Antibody Fv designs against a Bacillaceae WYL domain-containing protein

The target was a WYL domain-containing protein from Bacillaceae: MHQLLNRSMIEHLPLEIIYHARDQSISQRLIRVIRMEEACCVAYCYTRKQVRTFRWDGILAVAVFRKNKGTEKRSGA

Starting Fv, with heavy (HC) and light (LC) chains each numbered sequentially: VH: QVQLQQSGAELVRAGSSVKMSCKASGYTFTDSEMNWVKQRPGQGLEWIGYIWPDNGITSYNEKFKGKTTLTVDRSSSTAYMQLRSLTSEDAAVYFCARQGYEGGELITQNFGSWGQGTTLTVSS VL: DIQMTQTTSSLSASLGDRVTISCRASQDIRNLLNWYQQKPDGTVKLLIYYTSNLHSGVPSRFSGSGSGTDYSLTISNLEHEDIATYFCQQALSLPLTFGGGTKLEIK

Co-folded model of the target and the binder:
């Protein structure tokens, strides 16, 4: 988890996370980490189109975001 | 309806300590970090640090390490700031400020709601 | 530390005017820039977060823009209640830091 979050910050790499919010909701988020702090990270959340604070204890899972199959195409037809 | 009610003005001797309070209402106290900000007369604002009320984890501006201690009492939804070894440089207005909060999520680190300020005067 | 500079310390304008308050960061802050209003009685409130998002309850005559190191707050159709000092603040890195403030007076 820590290495992926650090890579997201350095490389601007999108990550998928499962986030457990304080209202007990669980959601999947696509994020890019801006900075890491002792209890949280600050990240751009593509899902919300806003910068958000994510508590470490709310991040249940982390994975590198990958589009299925590499570069899609350009316009078809 | 978020309210941050700060304790009253303080007049304290140089060399002593002071502890001021910030009582929160209108939201779940443990859901966001509580910040403290210093403003000296005619000057700008300085971020002192924050505390997470649910676990007590703090982050301090390096300038204020050793000068300040941030604590909370979760049962009363109250944050505290203690300043030690007071000098004339500590005379200021001190604000508590809660990070912005929307839909169970913390938004960009900002000072979304502010207390009214506590004025500290330091006497020789 | 990231230094925030508001070169205009005070500004005077007429009711109904449009004013722009500038803020410059010592490095790219990636739009992590907030604006605050401090009224003469000392009360402070958040106006704008993340460069251009209006905080709840803030009149639409306030707007923010910018990128990189250069940001601005625009107040259109000035009203008496806009007499205040305006501060920018960067949120990219700790310590969080503020500009020196721009005092707005209405003639």
């Amino acid at each position: 988890m820590h290495q992926l979050l650090n890579r997201s910050m350095i490389e601007h790499l999108p990550l998928e996370i499962i986030y457990h919010a304080r209202d007990q909701s669980i959601s999947q988020r696509l994020i890019r980490v801006i900075r890491m702090e002792e209890a949280c990270c600050v990240a751009y959340c593509y899902t919300r189109k806003q910068v958000r604070t994510f508590r470490w204890d709310g991040i249940l899972a982390v994975a590198v975001f990958r589009k299925n199959k590499g570069t899609e195409k350009r316009s078809g037809a | 309806q978020v309210q941050l009610q700060q304790s009253g003005a303080e007049l304290v001797r140089a060399g002593s300590s002071v502890k001021m309070s910030c009582k929160a209402s209108g939201y779940t106290f443990t859901d966001s970090e509580m910040n403290w900000v210093k403003q000296r007369p005619g000057q700008g604002l300085e971020w002192i640090g924050y505390i997470w009320p649910d676990n007590g984890i703090t982050s301090y501006n390096e300038k204020f390490k050793g000068k300040t201690t941030l604590t909370v009492d979760r049962s009363s939804s109250t944050a505290y700031m203690q300043l030690r070894s007071l000098t004339s440089e500590d005379a200021a207005v001190y604000f508590c400020a809660r990070q912005g909060y929307e839909g169970g999520e913390l938004i960009t680190q900002n000072f979304g709601s502010w207390g009214q300020g506590t004025t500290l005067t330091v006497s020789s | 530390d990231i230094q925030m500079t508001q070169t205009t310390s005070s500004l005077s304008a007429s009711l109904g005017d449009r004013v722009t308050i500038s803020c410059r960061a010592s490095q790219d802050i990636r739009n992590l820039l907030n604006w605050y209003q401090q009224k003469p009685d000392g009360t402070v409130k958040l106006l704008i977060y993340y460069t251009s998002n209006l905080h709840s309850g803030v009149p639409s005559r306030f707007s923010g823009s910018g990128s990189g190191t250069d940001y601005s707050l625009t107040i259109s159709n000035l009203e008496h209640e806009d007499i205040a000092t305006y501060f920018c603040q960067q949120a990219l890195s700790l310590p969080l830091t503020f500009g020196g403030g721009t005092k707005l007076e209405i003639k």

All structures and binding outcomes here were computed, not measured.

The first design changed HC Asn55 to Gln, HC Ile107 to His and LC Asn53 to Tyr. In that order, the old residues grazed target Arg55, lay against target Arg52 and hydrogen-bonded to target Gln50. The predicted effect was strongly negative. No reliable pose emerged, leaving the cause unclear, and the starting Fv remained the parent sequence.

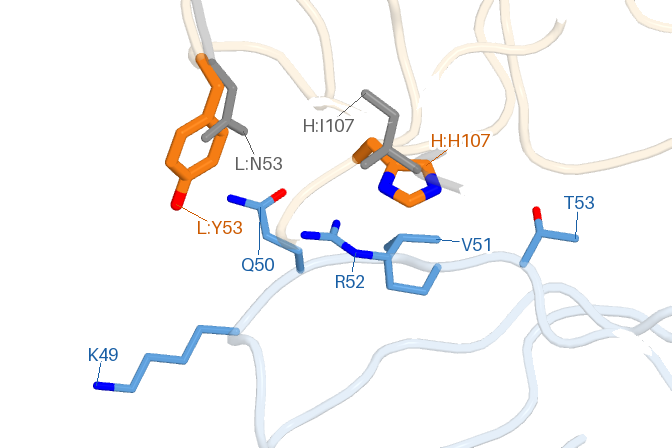
HC Ile107 to His and LC Asn53 to Tyr overlaid on the parent pose near target Gln50 and Arg52, with old side chains gray, new ones orange and target residues blue. Here and below, any dashes link polar atoms that lie close in one sampled model; some don't hold up in repeat predictions, and the text doesn't count them.

Next came HC Thr30 to Lys, HC Trp52 to Tyr and HC Gly104 to Arg. Thr30 and Gly104 skirted target Arg22, while Trp52 in CDR-H2 covered target Ala39, Cys40, Thr53 and Arg55. The calculation heavily disfavored this design and could not place it with confidence. A smaller ring and added positive charge near arginines may both have hurt.

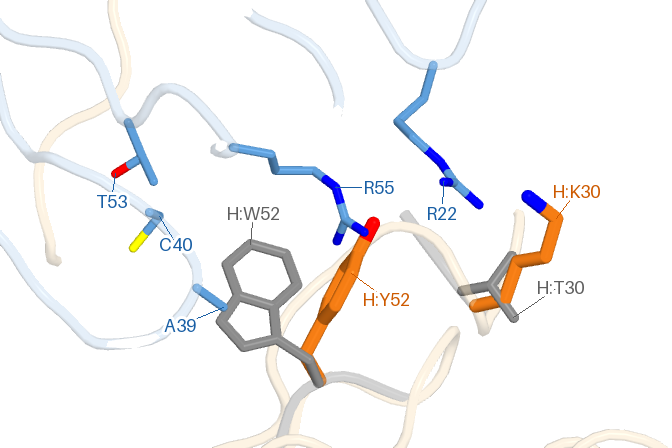
HC Trp52 to Tyr and Thr30 to Lys overlaid on the parent pose near target Arg22, Cys40 and Arg55.

The third design combined HC Glu33 to Gln, HC Gly100 to Ser and LC Ala91 to Thr. Glu33 sat near the like-charged target Glu37, Gly100 had no steady contact, and the Ala91 backbone hydrogen-bonded to target Arg35. It was far superior by the score and became the parent sequence. Gln33 only brushed target Glu37 and Cys40, Ser100 made no lasting contact, and Thr91 kept the backbone bond. Relief of charge repulsion is a plausible reason, though no replacement was tested alone.

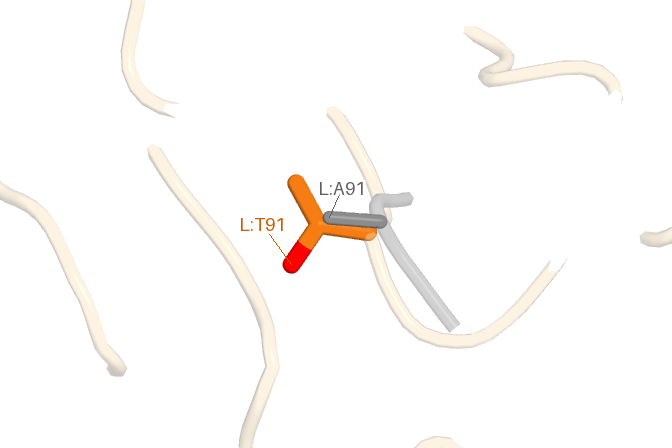
LC Ala91 to Thr, with no target residue close enough to be drawn.

HC Tyr101 to Trp, HC Glu105 to Val and LC Thr91 to Asn followed. In CDR-H3, Tyr101 rested on target Arg22 and Glu105 formed salt bridges with target Arg29, Arg48 and Arg52; Thr91 held the backbone bond to target Arg35. This design was expected to be a much weaker binder. Asn91 kept that bond, Trp101 lost contact, and Val105 met target Tyr19, Arg52 and Phe54. Nonpolar contact probably could not repay the lost salt bridges.

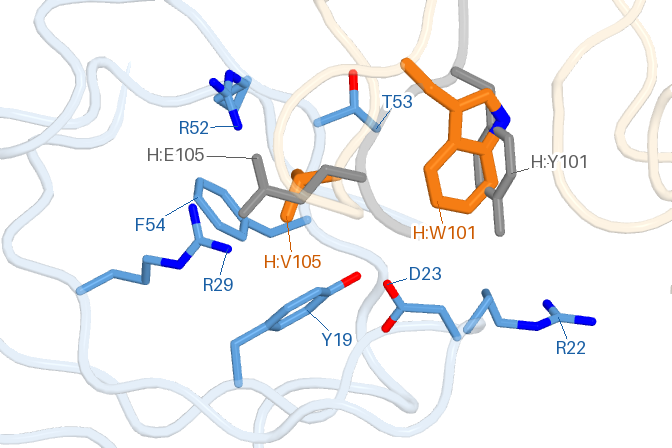
HC Glu105 to Val and Tyr101 to Trp with target Tyr19, Arg22, Arg29 and Arg52.

The fifth design changed the salt-bridging HC Glu105 to Tyr, LC Arg30 to Tyr and LC Tyr50 to Leu. Arg30 lay near target Arg32, Tyr50 covered target Tyr44 and Val51, and both bonded to the backbone of target Ala77. By the score it was far inferior. Tyr105 found many contacts, including hydrogen bonds to target Ser27 and Arg29, but Tyr30 disengaged and Leu50 hardly reached target Val51. The lost charge pairing and aromatic cover likely outweighed the gains.

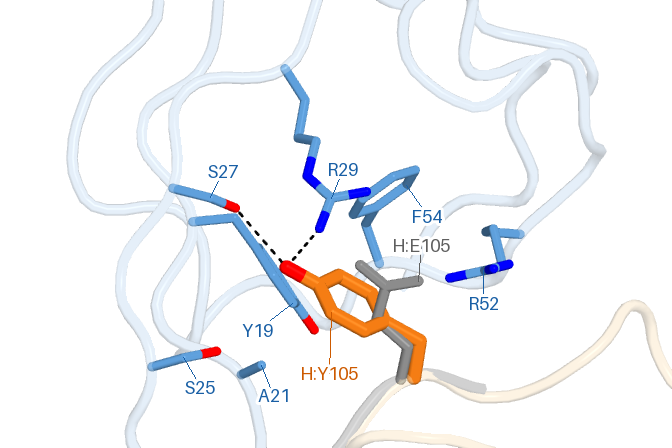
HC Glu105 to Tyr among target Tyr19, Ser27, Arg29 and Arg52.

Another design carried HC Asp31 to Leu, HC Thr108 to Val and LC Leu32 to Arg. Asp31 paired with target Arg22, Thr108 hydrogen-bonded along the target strand from Val51 to Thr53, and Leu32 touched target Ile34 and Val51. The predicted effect was sharply negative, with no dependable pose. Losing an acid and a hydroxyl, or putting charge on a hydrophobic patch, could each have contributed.

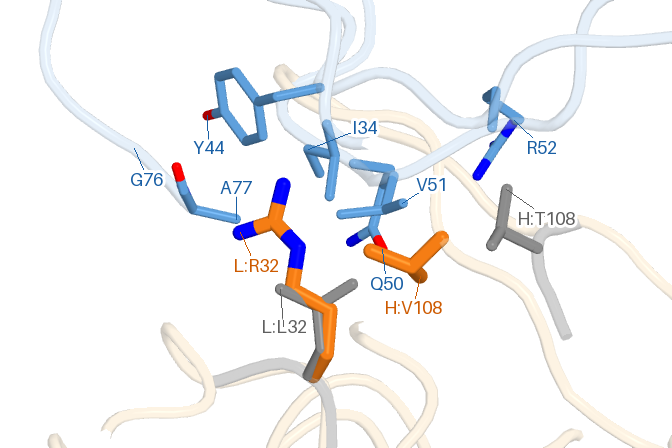
HC Thr108 to Val and LC Leu32 to Arg overlaid on the parent pose near target Ile34, Val51 and Arg52.

The seventh design made the replacements HC Tyr101 to Asp, LC Asn53 to Pro and LC Leu94 to Asp. The old residues contacted target Arg22, Gln50, and Arg35 and Glu37, respectively. It was strongly disfavored by the calculation. Its placement was uncertain, but proline lacks the hydrogen-bonding amide side chain, and Asp94 may have repelled target Glu37.

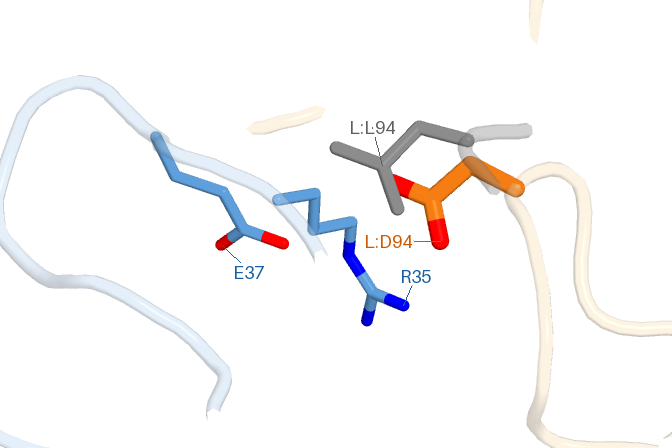
LC Leu94 to Asp beside target Arg35 and Glu37.

HC Trp52 to Phe, HC Leu106 to Asn and HC Thr108 to Phe were then combined. Trp52 covered the patch around target Cys40, Leu106 paired backbones with target Thr53, and Thr108 bonded to the same strand. Much weaker binding was expected, and the model found no convincing arrangement. Phenylalanine may have been too small at 52 or too bulky at 108.

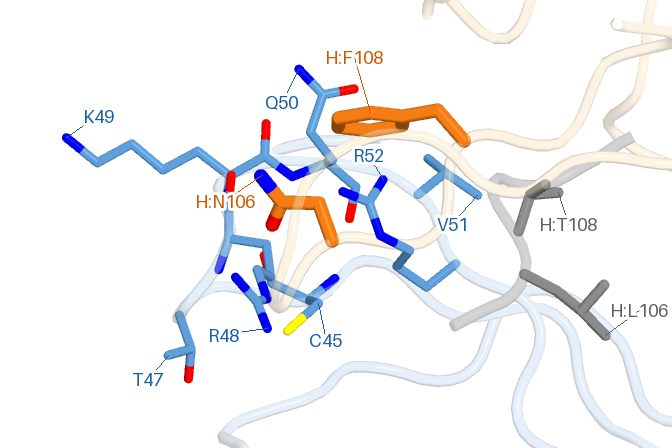
HC Thr108 to Phe and Leu106 to Asn overlaid on the parent pose near target Gln50, Val51 and Arg52.

The ninth design changed HC Asp54 to Ser, HC Glu105 to Leu and LC Ser93 to Ile. Asp54 bridged target Arg22 and Arg55 despite the nearby target Asp57, Glu105 served its arginine cluster, and Ser93 grazed target Arg35. The score placed it far below the parent sequence. The pose was unresolved, plausibly because both acids were gone from a basic surface.

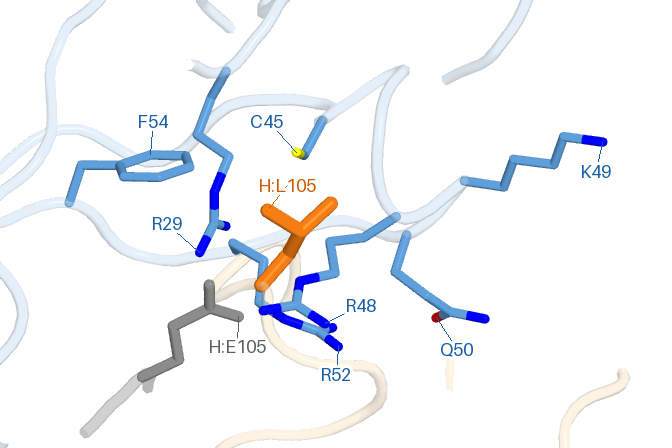
HC Glu105 to Leu overlaid on the parent pose near target Arg29, Arg48 and Arg52.

HC Tyr50 to Val, HC Gly103 to Asn and HC Leu106 to Ile came next. Tyr50 hydrogen-bonded to target Glu37, Gly103 skimmed target Ala21 and Asp23, and Leu106 lay along target Thr53. The predicted effect was large and negative. Ile106 preserved the backbone pairing and Asn103 stayed peripheral, but Val50 lost contact, and HC Gln99 lost its bond to target Thr53. These missing hydrogen bonds may explain the decline.

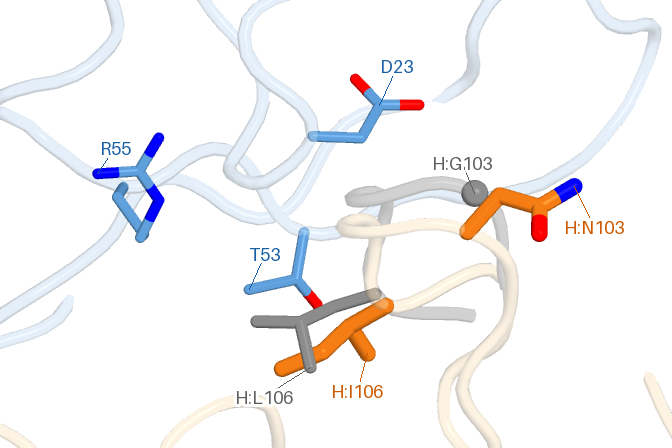
HC Leu106 to Ile and Gly103 to Asn with target Asp23, Thr53 and Arg55.

The eleventh design changed HC Trp52 to Ser, HC Gly103 to Pro and LC Arg30 to Phe. Trp52 made broad contact around target Cys40, Gly103 little near target Asp23, and Arg30 faced target Arg32. It was far inferior by the score and lacked a trustworthy pose. So had the other designs replacing Trp52, suggesting that the large indole mattered.

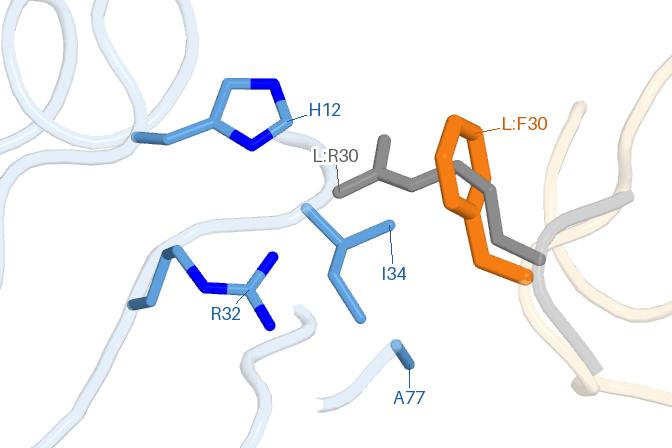
LC Arg30 to Phe overlaid on the parent pose near target Arg32, Ile34 and Ala77.

The following design combined HC Asn110 to Ser, LC Arg30 to Glu and LC Leu92 to Tyr. Asn110 had no persistent contact, Arg30 sat by the like-charged target Arg32, and the Leu92 backbone bonded to target Arg35. The calculation favored it, and it became the parent sequence. Glu30 formed a salt bridge with target Arg32, Tyr92 kept the backbone bond while reaching target Ile34, and Ser110 stayed clear. Turning repulsion into attraction and adding hydrophobic cover probably helped, though their shares are unknown.

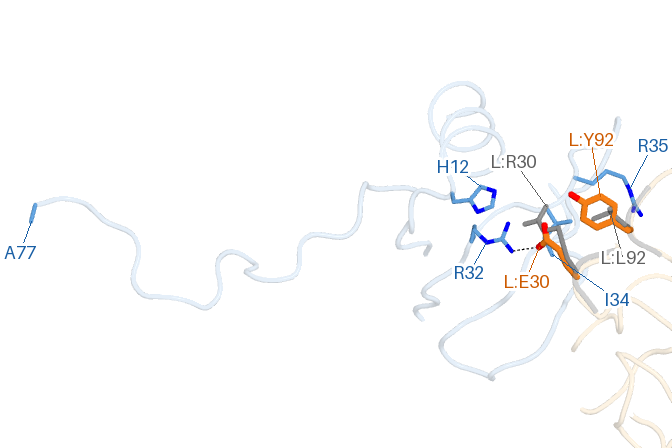
LC Arg30 to Glu and Leu92 to Tyr with target Arg32, Ile34 and Arg35.

HC Ile107 to Leu, LC Leu32 to Phe and LC Ser93 to Asn were tried on this new parent sequence. Ile107 leaned on target Arg52, Leu32 on target Ile34 and Val51, and Ser93 lightly on target Arg35. The result was expected to be a weaker binder. Leu107 traded its contact for a backbone bond to target Thr53, Phe32 additionally reached target Val42, and Asn93 changed little. These contacts did not clearly explain the decline.

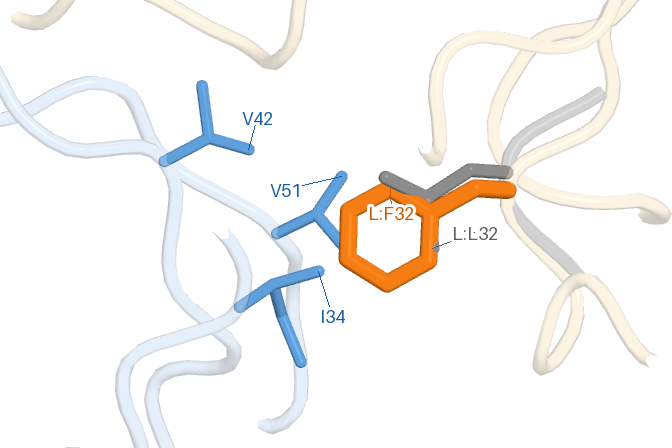
LC Leu32 to Phe against target Ile34, Val42 and Val51.

The fourteenth design changed LC Tyr49 to Val, LC Tyr50 to Glu and LC Leu94 to Lys. Framework Tyr49 grazed target Gln50, Tyr50 spanned target Tyr44, Gln50 and Val51, and Leu94 touched target Arg35 and Glu37. Its predicted effect was negative. Val49 lost contact, Glu50 bonded to the target Val51 backbone but left target Tyr44, and Lys94 paired with target Glu38 but left target Arg35. The new polar links apparently did not compensate for the lost packing.

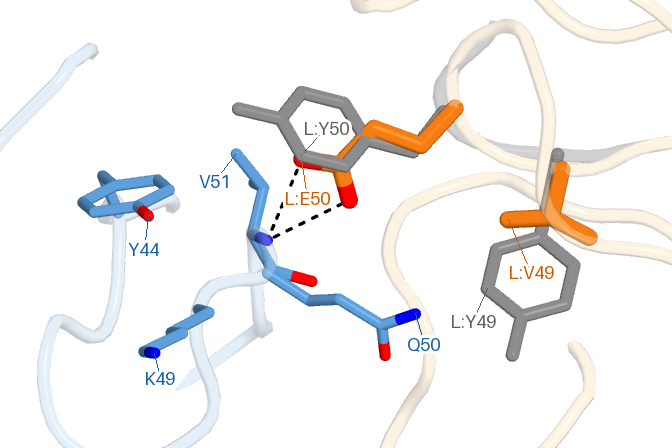
LC Tyr50 to Glu and Tyr49 to Val near target Tyr44, Gln50 and Val51.

HC Gly103 to Asn, HC Glu105 to Tyr and LC Glu30 to Ala were then made together. Gly103 brushed target Asp23, Glu105 paired with target Arg29, Arg48 and Arg52, and Glu30 with target Arg32. The calculation disfavored this design. Asn103 and Ala30 made no steady contact, while Tyr105 again bonded to target Ser27 and Arg29. The loss of salt bridges on both chains was the likeliest cause.

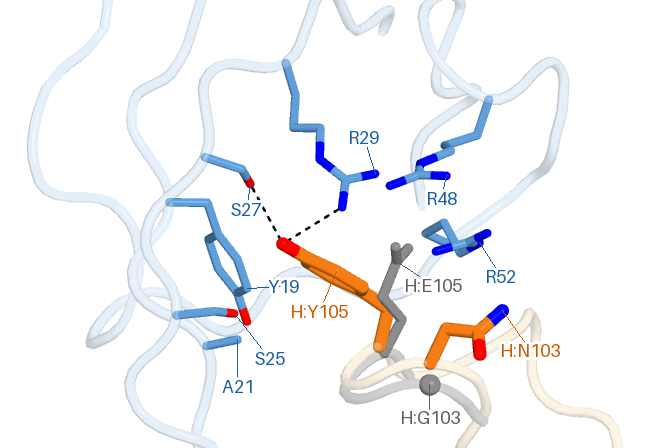
HC Glu105 to Tyr and Gly103 to Asn with target Ser27, Arg29, Arg48 and Arg52.

The best design was the twelfth, far superior to the start by the score and with a confidently predicted interface. It carried HC Gln33, Ser100 and Ser110, and LC Glu30, Thr91 and Tyr92.

Its sequence was: VH: QVQLQQSGAELVRAGSSVKMSCKASGYTFTDSQMNWVKQRPGQGLEWIGYIWPDNGITSYNEKFKGKTTLTVDRSSSTAYMQLRSLTSEDAAVYFCARQSYEGGELITQSFGSWGQGTTLTVSS VL: DIQMTQTTSSLSASLGDRVTISCRASQDIENLLNWYQQKPDGTVKLLIYYTSNLHSGVPSRFSGSGSGTDYSLTISNLEHEDIATYFCQQTYSLPLTFGGGTKLEIK

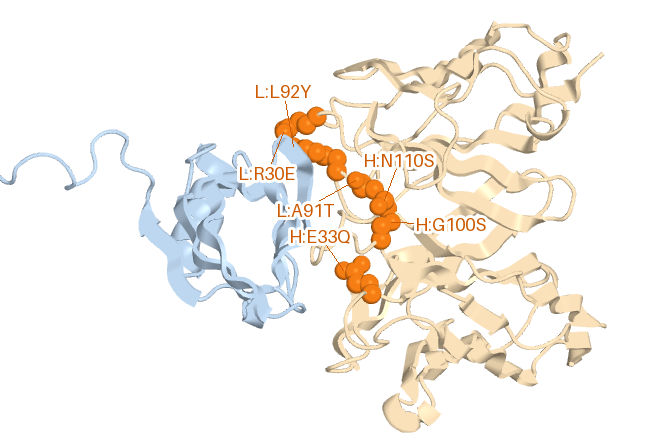
The final complex, with the target pale blue, the binder pale orange and side chains differing from the start as orange spheres.

Because replacements came in groups, preferences at single positions remain inferences. The predictions favored acids facing the target's arginines: HC Asp31 and Asp54 at Arg22, Asp54 also at Arg55, HC Glu105 at Arg29, Arg48 and Arg52, and LC Glu30 at Arg32. Beside target Glu37, they favored neutral HC Gln33 and the hydrogen-bonding HC Tyr50. They also favored a large aromatic at HC 52, the HC Leu106 to Thr108 stretch along the target Val51 to Thr53 strand, and LC Leu32, Tyr50 and Tyr92 over target Ile34, Tyr44 and Val51, with the LC 91 and 92 backbones bonded to target Arg35. On these predictions, the things to avoid are like charges facing each other, smaller rings at HC 52, bulk at HC 108, and giving up salt bridges merely to gain more contacts.